# Mutations in a nanobody designed against an eL8-family protein

The starting design is a nanobody modelled against a ribosomal protein eL8/eL30/eS12/Gadd45 domain-containing protein from Eubacteriales. Its CDR1 loop lies along a target strand, CDR2 meets a helix bearing charged side chains, and CDR3 reaches a hydrophobic patch.

Target sequence: MSESKIYSFIGLARKAGAVQTGEELVVKAIRRKKACLVIIANDASMNTRGKIEHALKGTGIPMFLFGDKEKLGHALGKPFFSAIAVTDNGFSERIKEMIEETMNYNKSLHGGDLI

Starting nanobody: EVQLVESGGGLVQPGGSLTLSCAASGFNYTFILSAWYRQAPGKKRELVAAISLLDRTKYMDSVKGRFTISRDNAKNSVYLQMNSLRAEDTAVYYCARKEYSDDDSDSWGQGTLVTVSS

The predicted pose of the binder on its target:
Amino acid sequence: MSESKIYSFIGLARKAGAVQTGEELVVKAIRRKKACLVIIANDASMNTRGKIEHALKGTGIPMFLFGDKEKLGHALGKPFFSAIAVTDNGFSERIKEMIEETMNYNKSLHGGDLI
Amino acid sequence: EVQLVESGGGLVQPGGSLTLSCAASGFNYTFILSAWYRQAPGKKRELVAAISLLDRTKYMDSVKGRFTISRDNAKNSVYLQMNSLRAEDTAVYYCARKEYSDDDSDSWGQGTLVTVSS
Repeated sequence: MSESKIYSFIGLARKAGAVQTGEELVVKAIRRKKACLVIIANDASMNTRGKIEHALKGTGIPMFLFGDKEKLGHALGKPFFSAIAVTDNGFSERIKEMIEETMNYNKSLHGGDLI
Repeated sequence: EVQLVESGGGLVQPGGSLTLSCAASGFNYTFILSAWYRQAPGKKRELVAAISLLDRTKYMDSVKGRFTISRDNAKNSVYLQMNSLRAEDTAVYYCARKEYSDDDSDSWGQGTLVTVSS
């Protein structure tokens, strides 16, 4: 289903140099206005989430809770990561498209057919 | 947990304009869908306008060209600009927003009353 496509695309974005990984680098990317999209694992610690959410406040940078630390790590060729920042607008826009496609997967969803 | 607060309703003459606002509080999650619904007394709630994560919009036919939905991610807010108001636009207007999450739950505001009357 659609989650595996998103993980594969995150891996491509990393290979293109468009991903920062881990709490410290994600916060730096946000504060330096390099981050276009932030993804936080559903099982990230409250401390990690809180720091990233604080850095995102008022920025308008989209943020998603997605997947888990193990799957994010696997997609990026590492054991696990809690969070990533996508630093390229093109990759960010494509990930948002994939998320929308996931939400429209079943056309029978009431009120969820956006376009 | 997200709370949505609508504002901007009121009494207006036919042909007038109002801007409705919906501010989200709580965590700064990205909403994948934001929408305005309305319900007149004794009628079913109906979708007025929606805006997606990618700024794709949908409008009910009777408001096309008169209403504009927009979103400001930095303020975590969604707006409905209502122009050329008519008596049939009188209703309670509700903001609804959907997060991307495992629970796939919708959030709703308490509503703001719009009355269009001479």

Residues are numbered sequentially along each chain, without an antibody numbering scheme. Each variant is made from the best design so far and compared with it. All structures, and every gain, loss or neutral effect, are computed rather than measured.

## Isoleucine 32 to lysine

Ile32 in CDR1 rests against the target's Met103. Lysine here is expected to hurt. The variant has no reliable pose, possibly because a charge suits this nonpolar neighbour poorly.

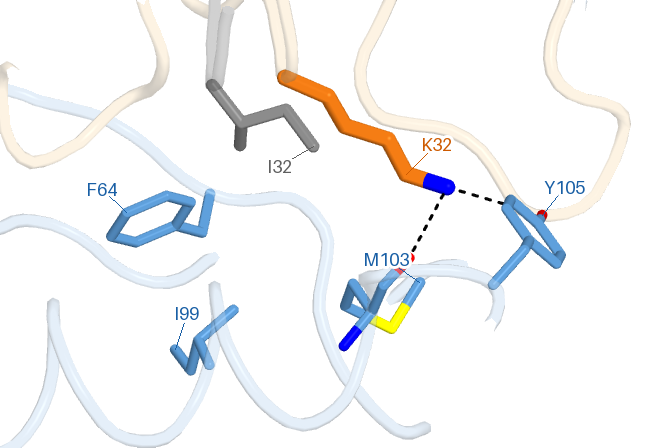
Isoleucine 32 (gray) to lysine (orange), with target Phe64, Ile99 and Met103 in blue. These views use one predicted model apiece and draw its polar contacts as dashes; a bond that most other predictions lack is treated as absent in the text.

## Leucine 53 to tyrosine

In CDR2, Leu53 contacts target Phe64 and Lys96. The mutation is predicted to be very harmful. The nanobody cannot be placed with confidence, suggesting that the ring is too bulky for leucine's space.

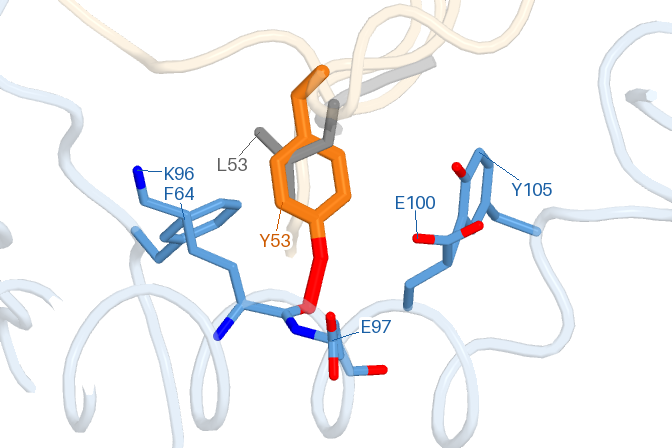
Leucine 53 to tyrosine, near target Phe64, Lys96 and Glu100.

## Lysine 98 to phenylalanine

Lys98 in CDR3 has no consistent target partner. Phenylalanine is expected to hurt badly. The pose becomes uncertain, which direct contacts do not explain.

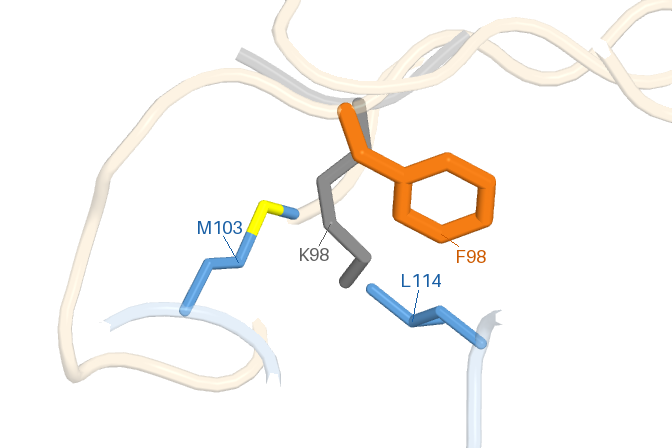
Lysine 98 to phenylalanine, with target Met103 and Leu114.

## Serine 52 to isoleucine

Ser52 in CDR2 hydrogen-bonds to target Glu100. Replacing it is predicted to be severely harmful. No convincing pose emerges, plausibly because isoleucine adds bulk and offers the carboxylate no hydroxyl.

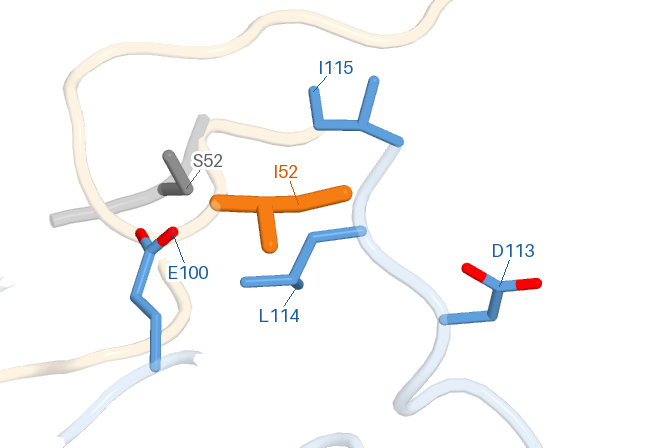
Serine 52 to isoleucine, overlaid on the earlier pose, with target Glu100 and Leu114.

## Leucine 54 to valine

Leu54 in CDR2 lies against Glu97 and Glu100 of the target helix. Valine is expected to help and is carried forward. It contacts target Lys96 and Glu97, and its backbone hydrogen-bonds to Glu100; the shorter side chain may let the loop settle closer. Binder Phe27 also gains contact with target Met63.

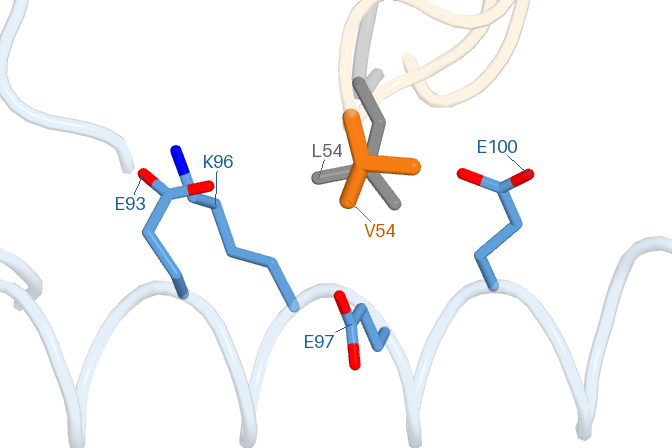
Leucine 54 to valine, beside target Lys96, Glu97 and Glu100.

## Aspartate 106 to valine

Asp106 in CDR3 makes no lasting contact with the target. This mutation is predicted to be helpful and joins the best design so far. Valine meets Ile115 at the target's C-terminus, probably supplying a hydrophobic partner where aspartate cannot.

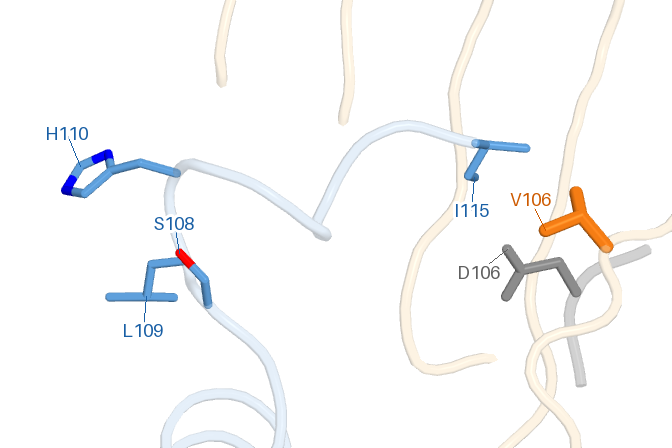
Aspartate 106 to valine, near target Leu109 and Ile115.

## Tyrosine 29 to tryptophan and valine 54 to tyrosine

Tyr29 in CDR1 hydrogen-bonds to target Arg49 and touches Met63 and Leu65, while binder Val54 sits on the charged helix. Together the mutations are expected to hurt greatly. The complex has no dependable pose; either larger side chain could crowd the interface.

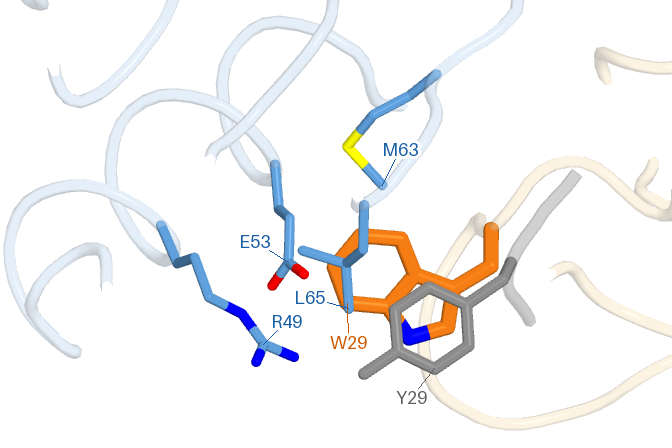
Tyrosine 29 to tryptophan, with target Arg49, Met63 and Leu65.

## Asparagine 28 to serine and tyrosine 100 to leucine

In the best design so far, Asn28 in CDR1 lacks a stable contact, and Tyr100 in CDR3 covers target Phe64, Ile99 and Met103. The pair is predicted to be helpful, and both are kept. Serine grazes target Met63, and leucine covers the same hydrophobic patch as tyrosine, perhaps fitting it better. Binder Tyr29 gains contact with target Phe64, and binder Arg56 a salt bridge to target Glu97. This variant alone cannot apportion the credit.

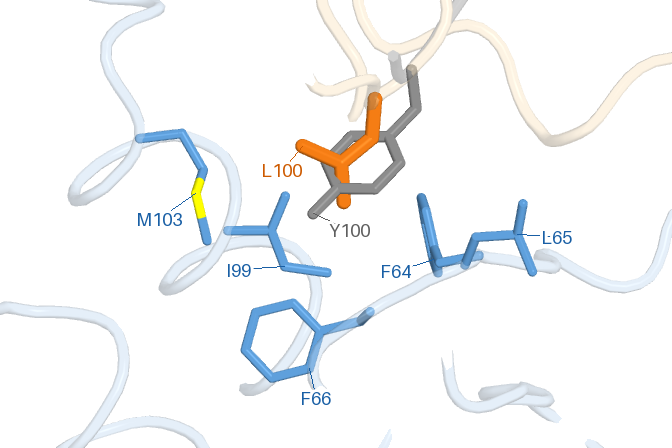
Tyrosine 100 to leucine, against target Phe64, Ile99 and Met103.

## Valine 54 to glutamate

Binder Val54 now touches target Lys96, Glu97 and Glu100, retaining its backbone hydrogen bond. Glutamate is predicted to be very harmful. The pose is unresolved, and repulsion from the target's glutamates may contribute.

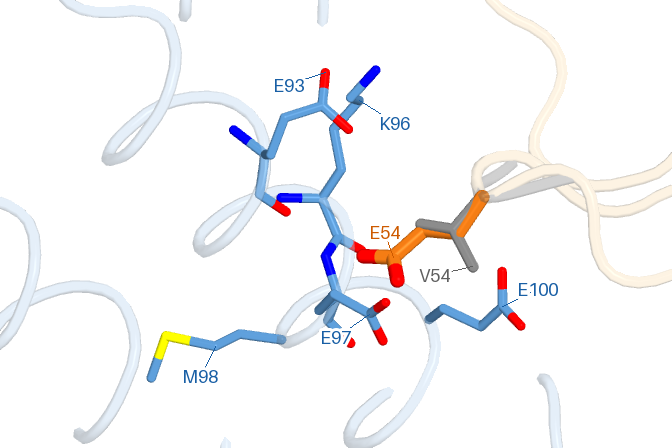
Valine 54 to glutamate, overlaid on the earlier pose, with target Lys96, Glu97 and Glu100.

## Phenylalanine 27 to threonine and leucine 100 to tyrosine

Binder Phe27 leans on target Glu53 and Met63, and binder Leu100 occupies the hydrophobic patch. The combination is expected to hurt. Threonine finds no regular partner, and tyrosine misses target Met103. Binder Ser28 gains target Glu53, but binder Tyr29 loses target Phe64. Poorer packing at either mutated site could be responsible.

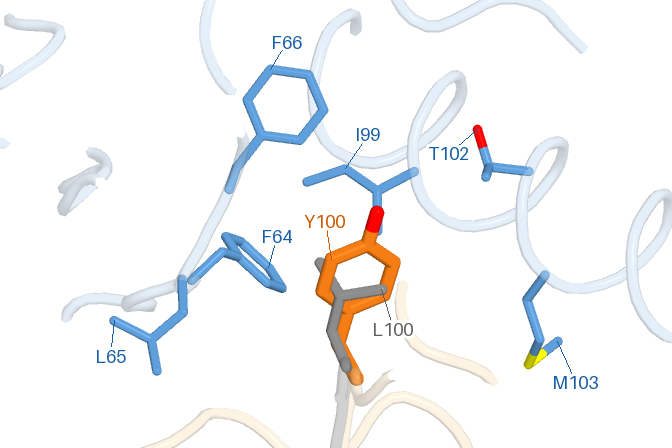
Leucine 100 to tyrosine, near target Phe64, Ile99 and Met103.

## Threonine 30 to glycine and serine 52 to asparagine

Thr30 in CDR1 hydrogen-bonds to the backbone of target Met63 through both backbone and side chain, and touches Phe64. Binder Ser52 bonds to target Glu100. Changing both is predicted to be highly harmful. No trustworthy pose remains; glycine may loosen the strand pairing, or asparagine may fit poorly beside the helix.

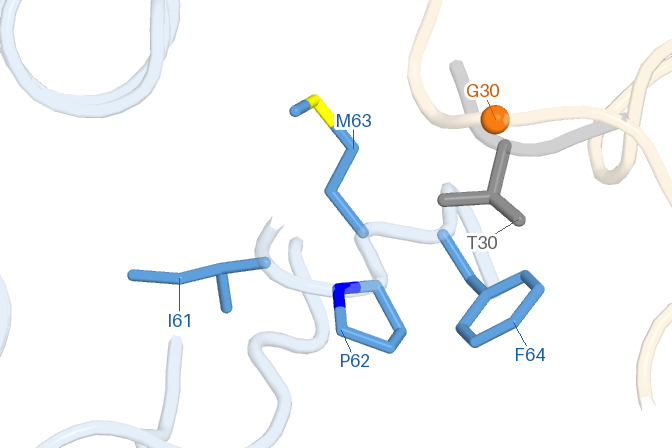
Threonine 30 to glycine, overlaid on the earlier pose, with target Pro62, Met63 and Phe64.

## Alanine 35 to methionine

Binder Ala35 only brushes target Leu114. Methionine is predicted to be harmless but no better, so alanine stays. The longer side chain reaches target Leu109, and the backbone of binder Ile32 bonds to target Tyr105, yet these contacts bring no evident benefit.

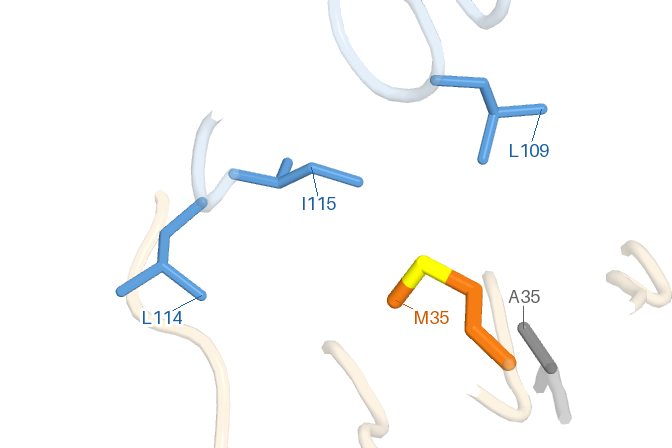
Alanine 35 to methionine, with target Leu109, Leu114 and Ile115.

## Threonine 30 to tryptophan

Binder Thr30 ties CDR1 to the backbone of target Met63. Tryptophan is expected to hurt severely. It lies against target Pro62 and Phe64 without the hydrogen bonds, suggesting that bulk cannot replace strand pairing. Binder Tyr29 and Arg56 also lose target Phe64 and Glu97, respectively.

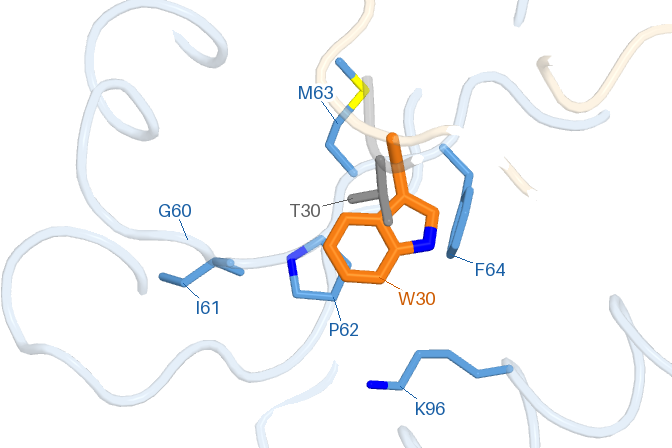
Threonine 30 to tryptophan, beside target Pro62, Met63 and Phe64.

## Arginine 56 to asparagine

Arg56 in CDR2 forms salt bridges with target Glu97 and Glu100. The mutation is expected to make little difference, and arginine is retained. Asparagine only skims target Glu100, so the bridges may add little, perhaps because water competes for the charges.

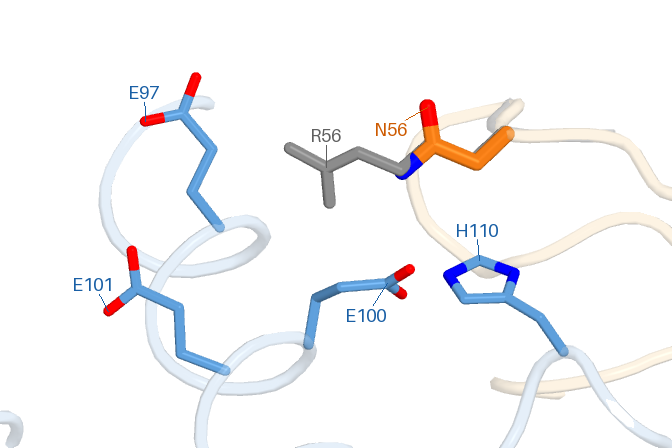
Arginine 56 to asparagine, near target Glu97 and Glu100.

## Leucine 100 to tyrosine

Binder Leu100 contacts target Phe64, Ile99 and Met103. Restoring tyrosine alone is predicted to be harmful. The ring again misses Met103. Binder Tyr29 loses its contact with target Phe64 and a hydrogen bond to Glu53, and binder Thr30 loses its backbone pairing with target Met63. Leucine thus appears to matter in itself, possibly by leaving CDR1 room to settle.

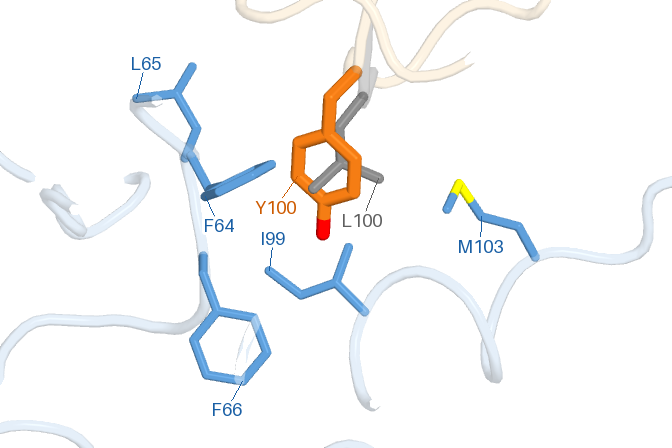
Leucine 100 to tyrosine, with target Phe64, Ile99 and Met103.

## Serine 28 to isoleucine

Binder Ser28 has only marginal contact with target Met63. Isoleucine is expected to hurt. Its own contact is just as faint, while binder Tyr29 loses target Phe64, hinting that the branched side chain shifts the loop.

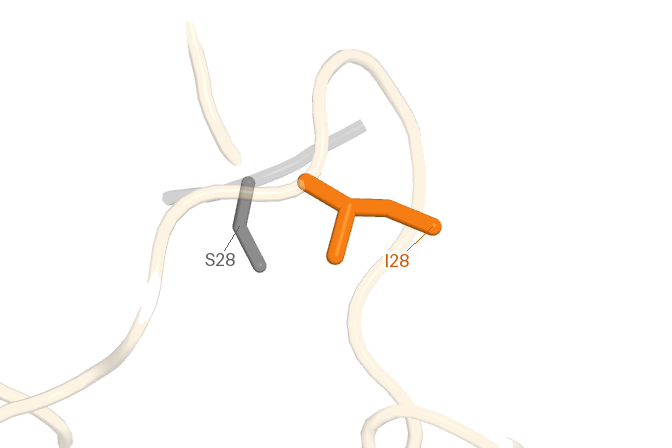
Serine 28 to isoleucine, with no target residue near enough to show.

## Tyrosine 29 to isoleucine

Binder Tyr29 hydrogen-bonds to target Glu53 and nestles among Glu53, Met63, Phe64 and Leu65. This mutation is predicted to be very harmful. Isoleucine holds none of these contacts, and binder Thr30 loses its backbone pairing. The site probably needs tyrosine's reach, and perhaps its hydroxyl.

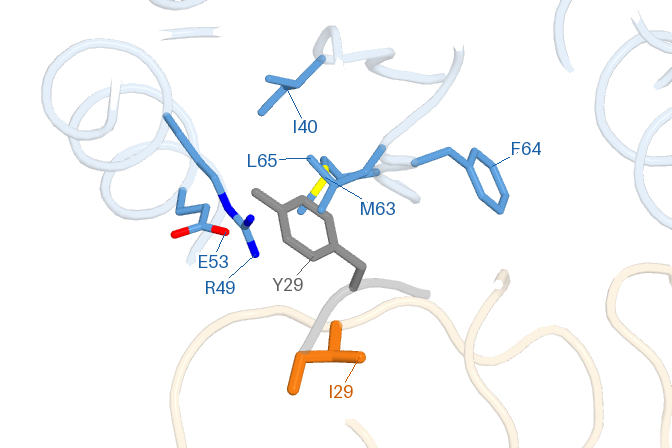
Tyrosine 29 to isoleucine, with target Glu53, Met63, Phe64 and Leu65.

## Leucine 33 to valine and valine 54 to lysine

Binder Leu33 meets target Leu114, and binder Val54 meets target Lys96, Glu97 and Glu100. The two mutations are expected to hurt badly. The pose is unreliable. Valine may fall short of the target's tail, or lysine may be too long despite the nearby acids; their effects cannot be separated.

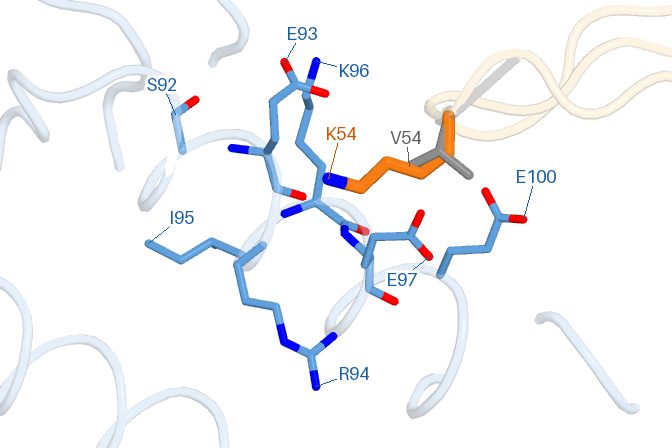
Valine 54 to lysine, overlaid on the earlier pose, with target Lys96, Glu97 and Glu100.

## The final design and what the target favors

The best design overall combines asparagine 28 to serine, leucine 54 to valine, tyrosine 100 to leucine and aspartate 106 to valine. Together they are expected to help greatly relative to the start, and the interface is modelled with confidence.

Final nanobody: EVQLVESGGGLVQPGGSLTLSCAASGFSYTFILSAWYRQAPGKKRELVAAISLVDRTKYMDSVKGRFTISRDNAKNSVYLQMNSLRAEDTAVYYCARKELSDDDSVSWGQGTLVTVSS

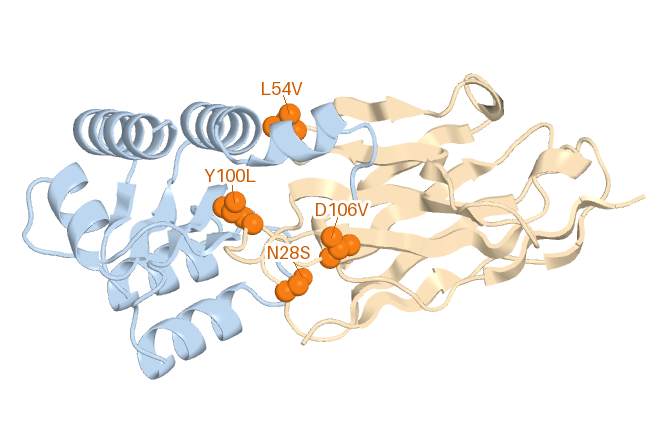
The final complex, with the target pale blue, the binder pale orange and side chains that differ from the start as orange spheres.

Along the target strand around Met63, the predictions favor binder Tyr29 for packing and Thr30 for hydrogen bonds to the backbone, with a small serine at position 28. On the hydrophobic patch they prefer leucine to tyrosine at binder position 100. Against the charged helix they favor compact CDR2 side chains: a hydroxyl at 52, leucine at 53 and valine at 54, while the salt bridges of binder Arg56 appear dispensable. The target's terminal Leu114 and Ile115 suit nonpolar partners, supplied by binder Leu33 and Val106 with framework Tyr37, Leu47 and Trp108.

The predictions disfavor bulkier side chains at binder positions 28, 30, 52 and 53, isoleucine at 29, lysine at 32, glutamate at 54 and phenylalanine at 98.